Side-chain replacements in an antibody Fv against a DUF4440 domain-containing protein

The target was a DUF4440 domain-containing protein from a Rhodospirillaceae bacterium: MTRRDELVTEVVDLLARYQQAIETGTRDEIQTMVHLPVGYITEDDVQMRERYPFDPVKLREVTGFHHGKSEYDVIAVDETKAHIQITATRMRADDSPIEYVSAFYILQKRDGTWKIAAFSGIRTEA

The starting Fv, numbered sequentially along each chain, was: VH: EVQLQQSGAEVVRSGASVKLSCTASGFTITDHVIHWVKQRPEKGLEWIGWIVPGINIKYVPKFQGKATMTADTSSNTAYLQLSSLTSEDTAVYYCNADSKDPSDDFNYWGQGTLVTVSA VL: DIVMTQSQKFMSTSVGDRVSITCKASQNVDDYLAWYQQKPGQSPKLMIYSASYRATGVPDRFTGSGSGTDFTLTISNMQSEDLADYFCQQSLNGTVTFGAGTKLELK

Folding the sequences together gives this model.
Amino acid sequence: MTRRDELVTEVVDLLARYQQAIETGTRDEIQTMVHLPVGYITEDDVQMRERYPFDPVKLREVTGFHHGKSEYDVIAVDETKAHIQITATRMRADDSPIEYVSAFYILQKRDGTWKIAAFSGIRTEA
Amino acid sequence: EVQLQQSGAEVVRSGASVKLSCTASGFTITDHVIHWVKQRPEKGLEWIGWIVPGINIKYVPKFQGKATMTADTSSNTAYLQLSSLTSEDTAVYYCNADSKDPSDDFNYWGQGTLVTVSA
Amino acid sequence: DIVMTQSQKFMSTSVGDRVSITCKASQNVDDYLAWYQQKPGQSPKLMIYSASYRATGVPDRFTGSGSGTDFTLTISNMQSEDLADYFCQQSLNGTVTFGAGTKLELK
């Protein structure tokens, strides 16, 4: 097992917990996995947010999101930073699809802990 | 151009019902959260509830039974029906389209519809 | 039931002044706080969301601050077009309540 393989395992493990918190958790739980302030690239600007910008409880309530299926593509990783593309299908409780999402994440390891430092979502077609 | 166009002013009898409309242009109502808000000069703004067409509805408890929110996706129109009208229902009613994403600043209001309840 | 209190109903001001409008929540609403502007005969317009972020097209003389229970909307270098009613709004837990408003008037 290479050092790269070990690092990939670490960052994918963080993102799996993050995706689980989106499915069943709260914004406060997500914020333990995010460096604050966090970089958030919108359609129009770049923001440094003192709070994680999404509320997963509200998101589930207004979209009907119940669970998702995610794929992780680790573009680059070293001892302190990682670049990861996530693609996901958001589904209702009956497994019908709601939407397909794509986002690029920048992770940073500080004091032995990987957290999300910045991210950008891009609308994709199914 | 993003716009919410509300139906015209209503004068209705006490005890009757009225159905107000809110038609969107420049965006699709199923992609948004649609709120209804009541405004009286002495009482300020009162939130009635929101509807996410085809997904979910939430009402303030005092408006459950009074207000019914619906939507017609084919006409891109949200509706507010008010039943058993009393003088307390005399107000301006706004529709407001908000993003499903709470970090987004998408926020547009209709021009308001005056409902006047006569005895 | 979260009550939003704007203690000043009216504020007298002059063009060029720095104006601060306050809003107090009856319980912690985190950053789920917005500010709206409403001019006579018009619908409300979103000015500030998430306590401190300006909506698109809002001049940078408008600044939102605070978190939890105490919030402030500040207008630096007040302009005549800023004369309006200003309402705070909380949206914690998918419910919405508004403050009673603060009306800016010329001295």

All structures and binding outcomes here were computed predictions, not measurements.

The first variant replaced heavy-chain S with D at position 103, in CDR-H3. The serine had hydrogen-bonded to target Y40 and rested against P53. It ranked far worse than the starting design, which remained the baseline. No reliable pose emerged; perhaps this loop, as it stood, could not accommodate the charge.

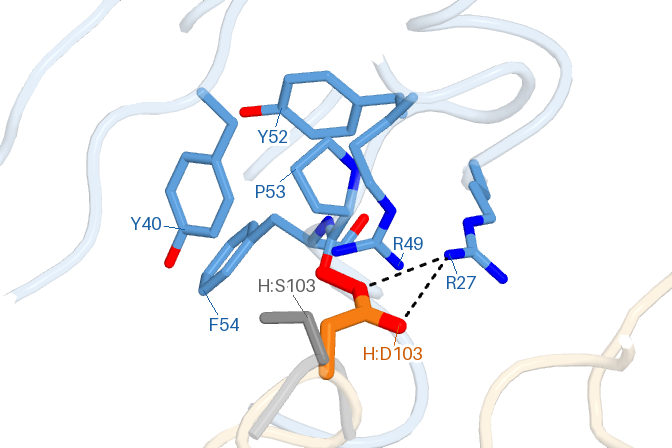
Heavy-chain S to D at position 103 near target Y40 and P53, with the old side chain gray, the new one orange and target residues blue. These views use one predicted model apiece and draw its polar contacts as dashes; some don't hold up in repeat predictions, and the text doesn't count them.

Next came heavy-chain K to W at position 100 and light-chain D to W at position 30. The lysine had touched target V62, and the aspartate had paired with target R51 while lying near D28. Predicted binding was greatly reduced, and both were dropped. Without a dependable pose, neither tryptophan could be singled out.

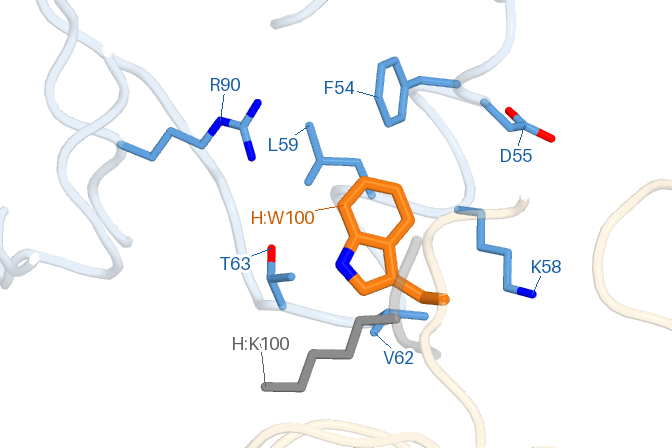
Heavy-chain K to W at position 100, near target K58, L59 and V62.

Light-chain Y to Q at position 53 altered a CDR-L2 residue that lay against target R49 and hydrogen-bonded to the M48 backbone. It ranked worse and was set aside. Glutamine made no lasting contact, probably lacking the ring's broad surface.

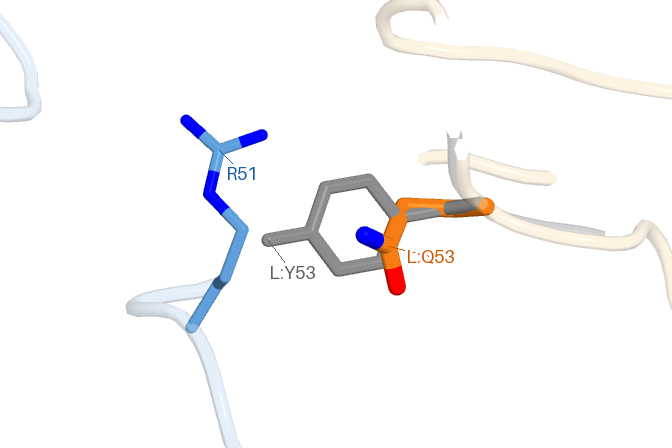
Light-chain Y to Q at position 53 near target R51, with the old binder overlaid on the new pose.

Heavy-chain S to D at position 103 then returned with S to H at position 99. S103 had contacted target Y40 and P53, while S99 had no consistent partner. The pair was predicted to strengthen binding and became the baseline. The pose shifted: H99 made a backbone hydrogen bond with target K58, while D103 formed a salt bridge with target R27 and a backbone bond with P53, despite sitting near acidic D55. Heavy-chain I55 reached target R92 and I98, and light-chain D30 lost its salt bridge. Since D103 alone had fared badly, histidine apparently allowed an arrangement in which the acid was useful.

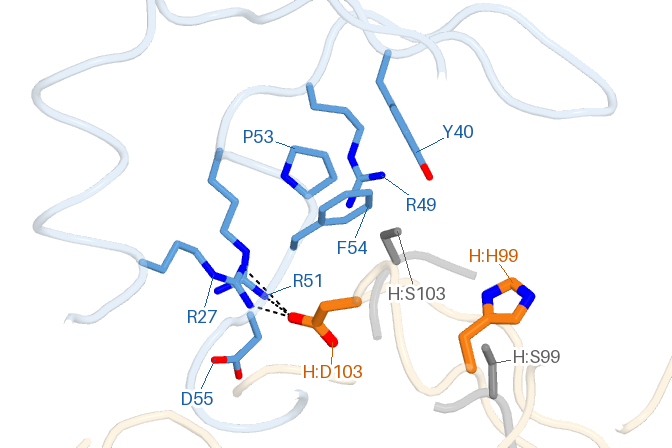
Heavy-chain S to D at position 103 and S to H at position 99, with target R27, P53 and D55.

Three heavy-chain replacements followed: V to I at position 33, D to E at 101 and P to L at 102. V33 had touched target V62, D101 had met F54 and paired with R90, and P102 had lain against Y40, P53 and F54. The variant ranked better, and all three were carried forward. The old contacts survived. E101 added target L59 and a backbone bond with D55, though it approached acidic E99, and L102 gained a backbone bond with target K58. Longer reach and a freer backbone may have helped, but the credit could not be divided.

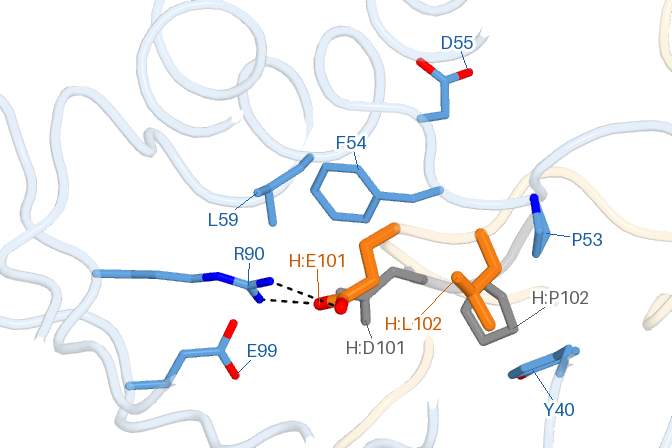
Heavy-chain D to E at position 101 and P to L at 102, with target Y40, F54, L59 and R90.

The next variant combined heavy-chain T to I at position 30 and K to D at 100 with light-chain N to Y at 93. T30 had grazed target R123 and N93 had grazed E61; K100 had touched target T63 and paired with E99, close to R90 and R123. Predicted binding was essentially unchanged, so the baseline stood. I30 met target E125, and Y93 stayed peripheral. D100 paired with target R123 but now faced E99, plausibly trading one attraction and repulsion for another.

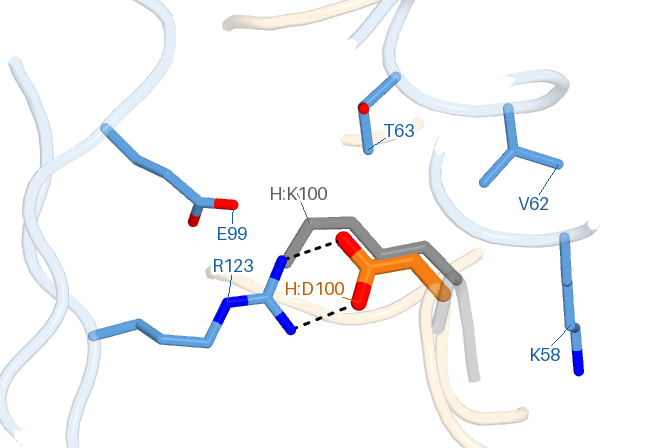
Heavy-chain K to D at position 100, with target T63, E99 and R123.

Light-chain Y to H at position 49 and N to D at 93 changed residues that only brushed target R49 and E61, respectively. The variant ranked about level and was not kept. H49 skimmed target R51, D93 sat near the like-charged E61, and light-chain D31 lost its salt bridge to target R27. These peripheral changes apparently mattered little.

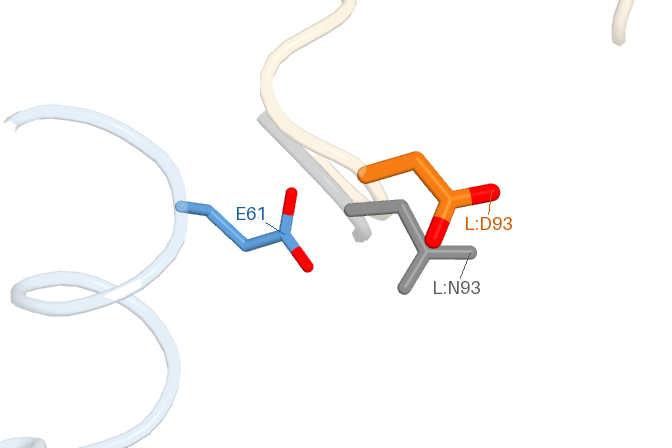
Light-chain N to D at position 93, beside target E61.

Heavy-chain L to R at position 102 was tested alone. Leucine had covered target Y40, P53 and F54, with a backbone bond to K58. This variant was expected to be a stronger binder and became the baseline. Arginine kept only Y40 and F54, while its neighbor D103 gained a backbone bond with target R49. Arginine often lies favorably against aromatic rings, which may have contributed, though the contacts did not clearly explain the gain.

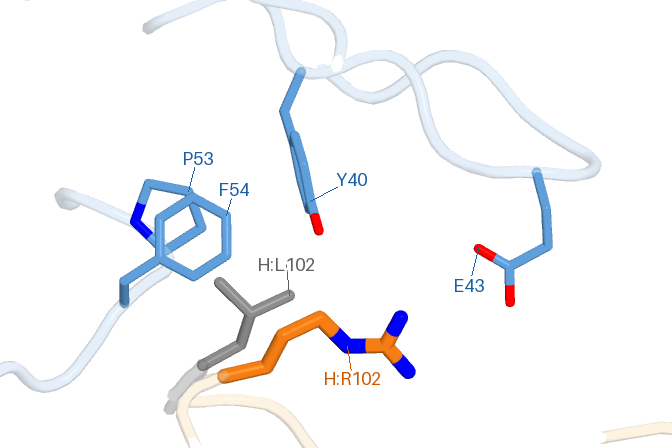
Heavy-chain L to R at position 102, with target Y40, E43 and F54.

Heavy-chain I to V at position 33 and G to S at 54 were joined by light-chain D to S at 31. I33 had touched target V62, G54 had no regular partner, and D31 had paired with target R27. Predicted binding hardly moved, and none was retained. Valine still reached target V62, S54 brushed R92, and S31 lost contact. Neither isoleucine's extra carbon nor that salt bridge seemed essential.

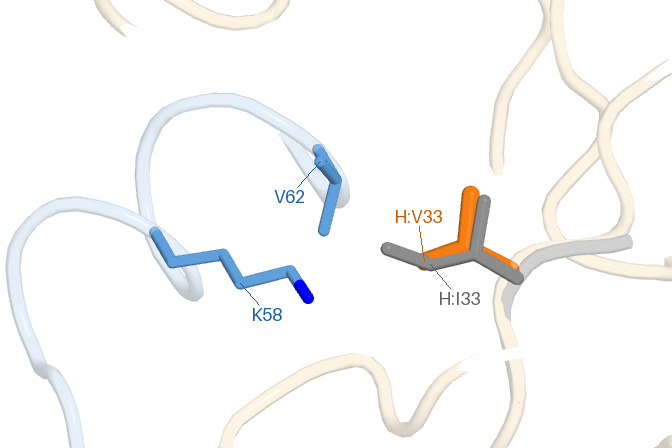
Heavy-chain I to V at position 33, with target K58 and V62.

Heavy-chain I to Y at position 55 changed a CDR-H2 residue that nestled against target T63 and I98 and made a backbone bond with R92. It was predicted to weaken binding and was discarded. Tyrosine still touched T63 and I98, but the R92 bond disappeared, as did the bond from heavy-chain N56 to the target V62 backbone. The larger ring probably displaced the loop.

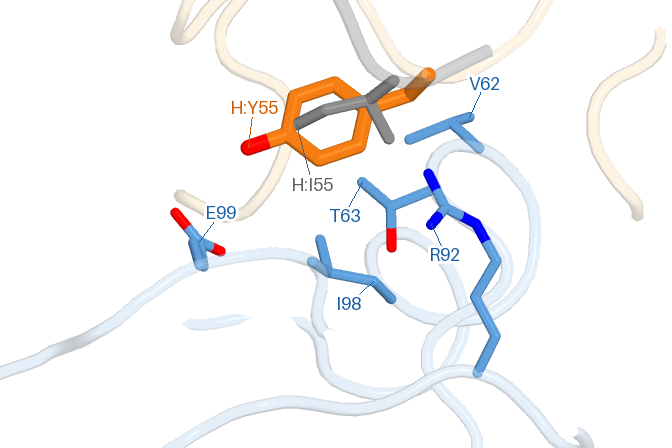
Heavy-chain I to Y at position 55, with target T63, R92 and I98.

Another variant made heavy-chain K to R at position 100, E to Y at 101 and R to P at 102. K100 had paired with target E99, E101 had engaged F54, L59, D55 and R90, and R102 had met Y40 and F54. It ranked worse, leaving the baseline in place. R100 kept the E99 pairing, and P102 still touched both rings. Y101 hydrogen-bonded to target R90 and E99 but lacked the salt bridge and the D55 backbone bond. Those losses, or giving up R102, could account for the decline.

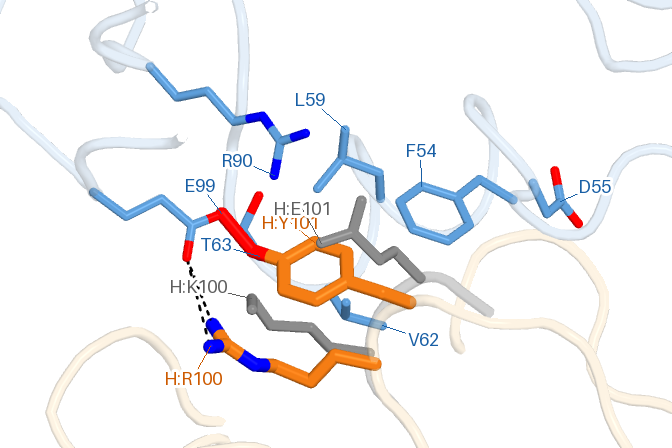
Heavy-chain E to Y at position 101 and K to R at 100, with target F54, R90 and E99.

Heavy-chain D to R at position 31 was paired with light-chain Y to F at 32. The aspartate had formed a salt bridge with target R123, near E99, and the tyrosine had hydrogen-bonded to target D55. Predicted binding was reduced, and neither was adopted. R31 put positive charge beside target R123, while F32 touched D55 with no hydroxyl to offer. Either could have been costly.

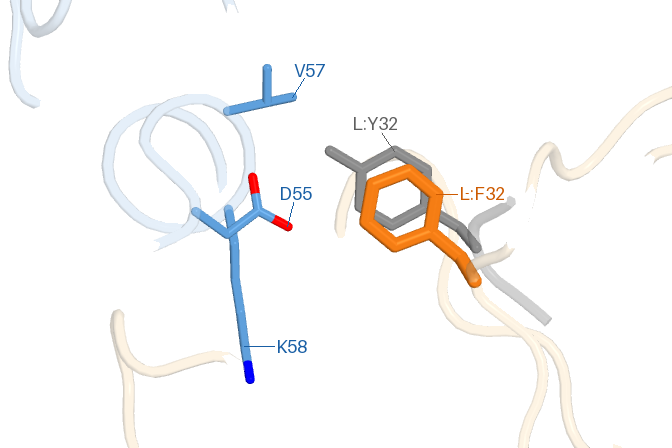
Light-chain Y to F at position 32, with target D55, V57 and K58.

Heavy-chain D to E at position 31 came with light-chain Y to R at 53. D31 had paired with target R123, and Y53 by now lay against target R51. The variant ranked much like the baseline, which was retained. E31 touched R123 without the salt bridge, and R53 stayed against R51 despite their shared charge. Arginine's flat end may have stood in for the ring.

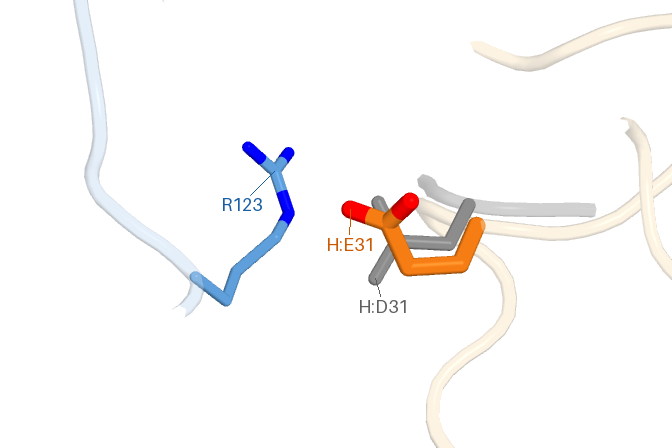
Heavy-chain D to E at position 31, beside target R123.

Heavy-chain V to P at position 52 and N to V at 56 accompanied light-chain Y to N at 32. V52 had touched target V62, N56 had hydrogen-bonded to its backbone, and Y32 had bonded to target D55. This was expected to be a much weaker binder and was abandoned. P52 kept its contact, but V56 and N32 only skimmed the surface, and heavy-chain I55 lost target R92 and I98. Loosening CDR-H2 and CDR-L1 together was the likely cause.

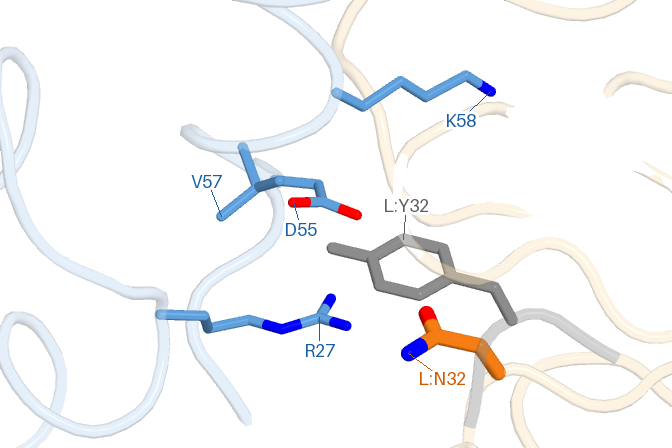
Light-chain Y to N at position 32, with target R27 and D55.

Light-chain Y to W at position 53 enlarged the ring lying against target R51. Predicted binding was about unchanged, and tyrosine stayed. Tryptophan made the same contact, suggesting that tyrosine already offered enough surface.

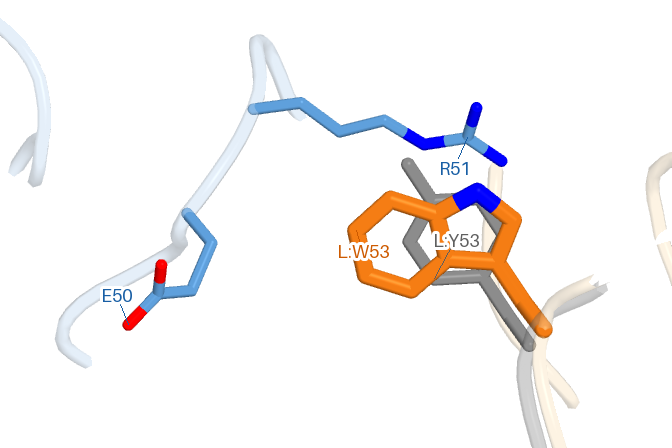
Light-chain Y to W at position 53, with target E50 and R51.

Light-chain N to V at position 93 and G to P at 94 changed two CDR-L3 residues at the fringe of target E61. The variant ranked about the same and was not carried forward. P94 settled against E61 while V93 lost touch, consistent with this loop contributing little.

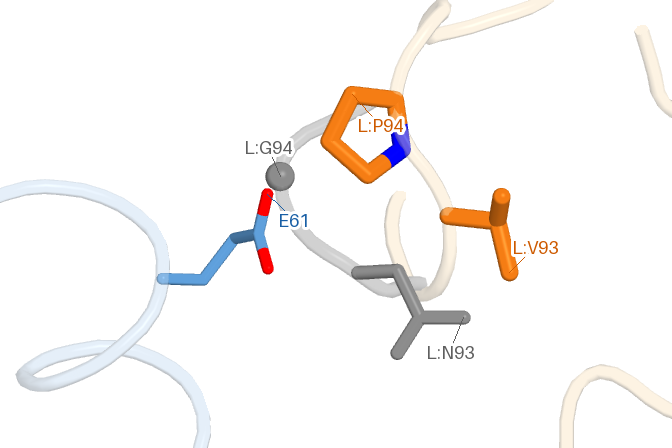
Light-chain G to P at position 94 and N to V at 93 near target E61, with the old binder overlaid on the new pose.

The best design was therefore the baseline established by L to R at position 102. It carried heavy-chain I33, H99, E101, R102 and D103, with the light chain unchanged. It ranked far better than the start, and its interface was predicted with confidence.

Its sequence was: VH: EVQLQQSGAEVVRSGASVKLSCTASGFTITDHIIHWVKQRPEKGLEWIGWIVPGINIKYVPKFQGKATMTADTSSNTAYLQLSSLTSEDTAVYYCNADHKERDDDFNYWGQGTLVTVSA VL: DIVMTQSQKFMSTSVGDRVSITCKASQNVDDYLAWYQQKPGQSPKLMIYSASYRATGVPDRFTGSGSGTDFTLTISNMQSEDLADYFCQQSLNGTVTFGAGTKLELK

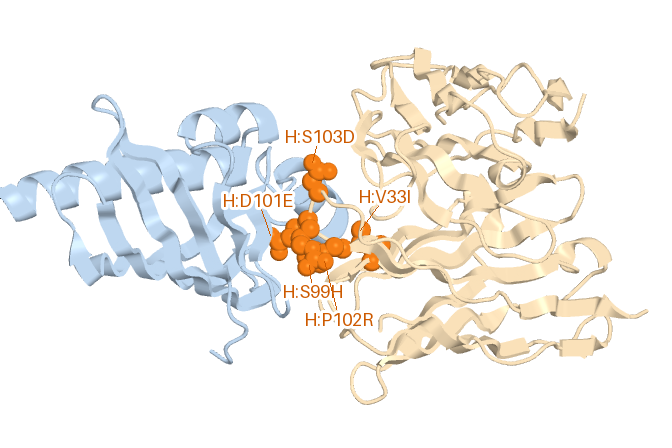
The final complex, with the target pale blue, the binder pale orange and side chains differing from the start as orange spheres.

For this target, the predictions favored an interface centered on CDR-H3. Heavy-chain position 102 did best with arginine against target Y40 and F54. An acid at 103 served target R27 and R51, but was favored only with histidine at 99. Glutamate at 101 suited target R90 while covering F54 and L59. Around target V62, T63 and I98, the preferred designs had compact hydrophobic residues at heavy-chain 33, 52 and 55, with N56 bonding to the target backbone. They also kept an acid at heavy-chain 31 near target R123, light-chain Y32 on target D55, and a large, flat-ended side chain at light-chain 53.

The predictions argued against tyrosine at heavy-chain 55, glutamine at light-chain 53 and introducing D103 alone. More tentatively, because these were tested only in combinations, they disfavored removing the hydrogen bonds of heavy-chain N56 or light-chain Y32, arginine at heavy-chain 31, tyrosine at heavy-chain 101, and tryptophan at heavy-chain 100 or light-chain 30.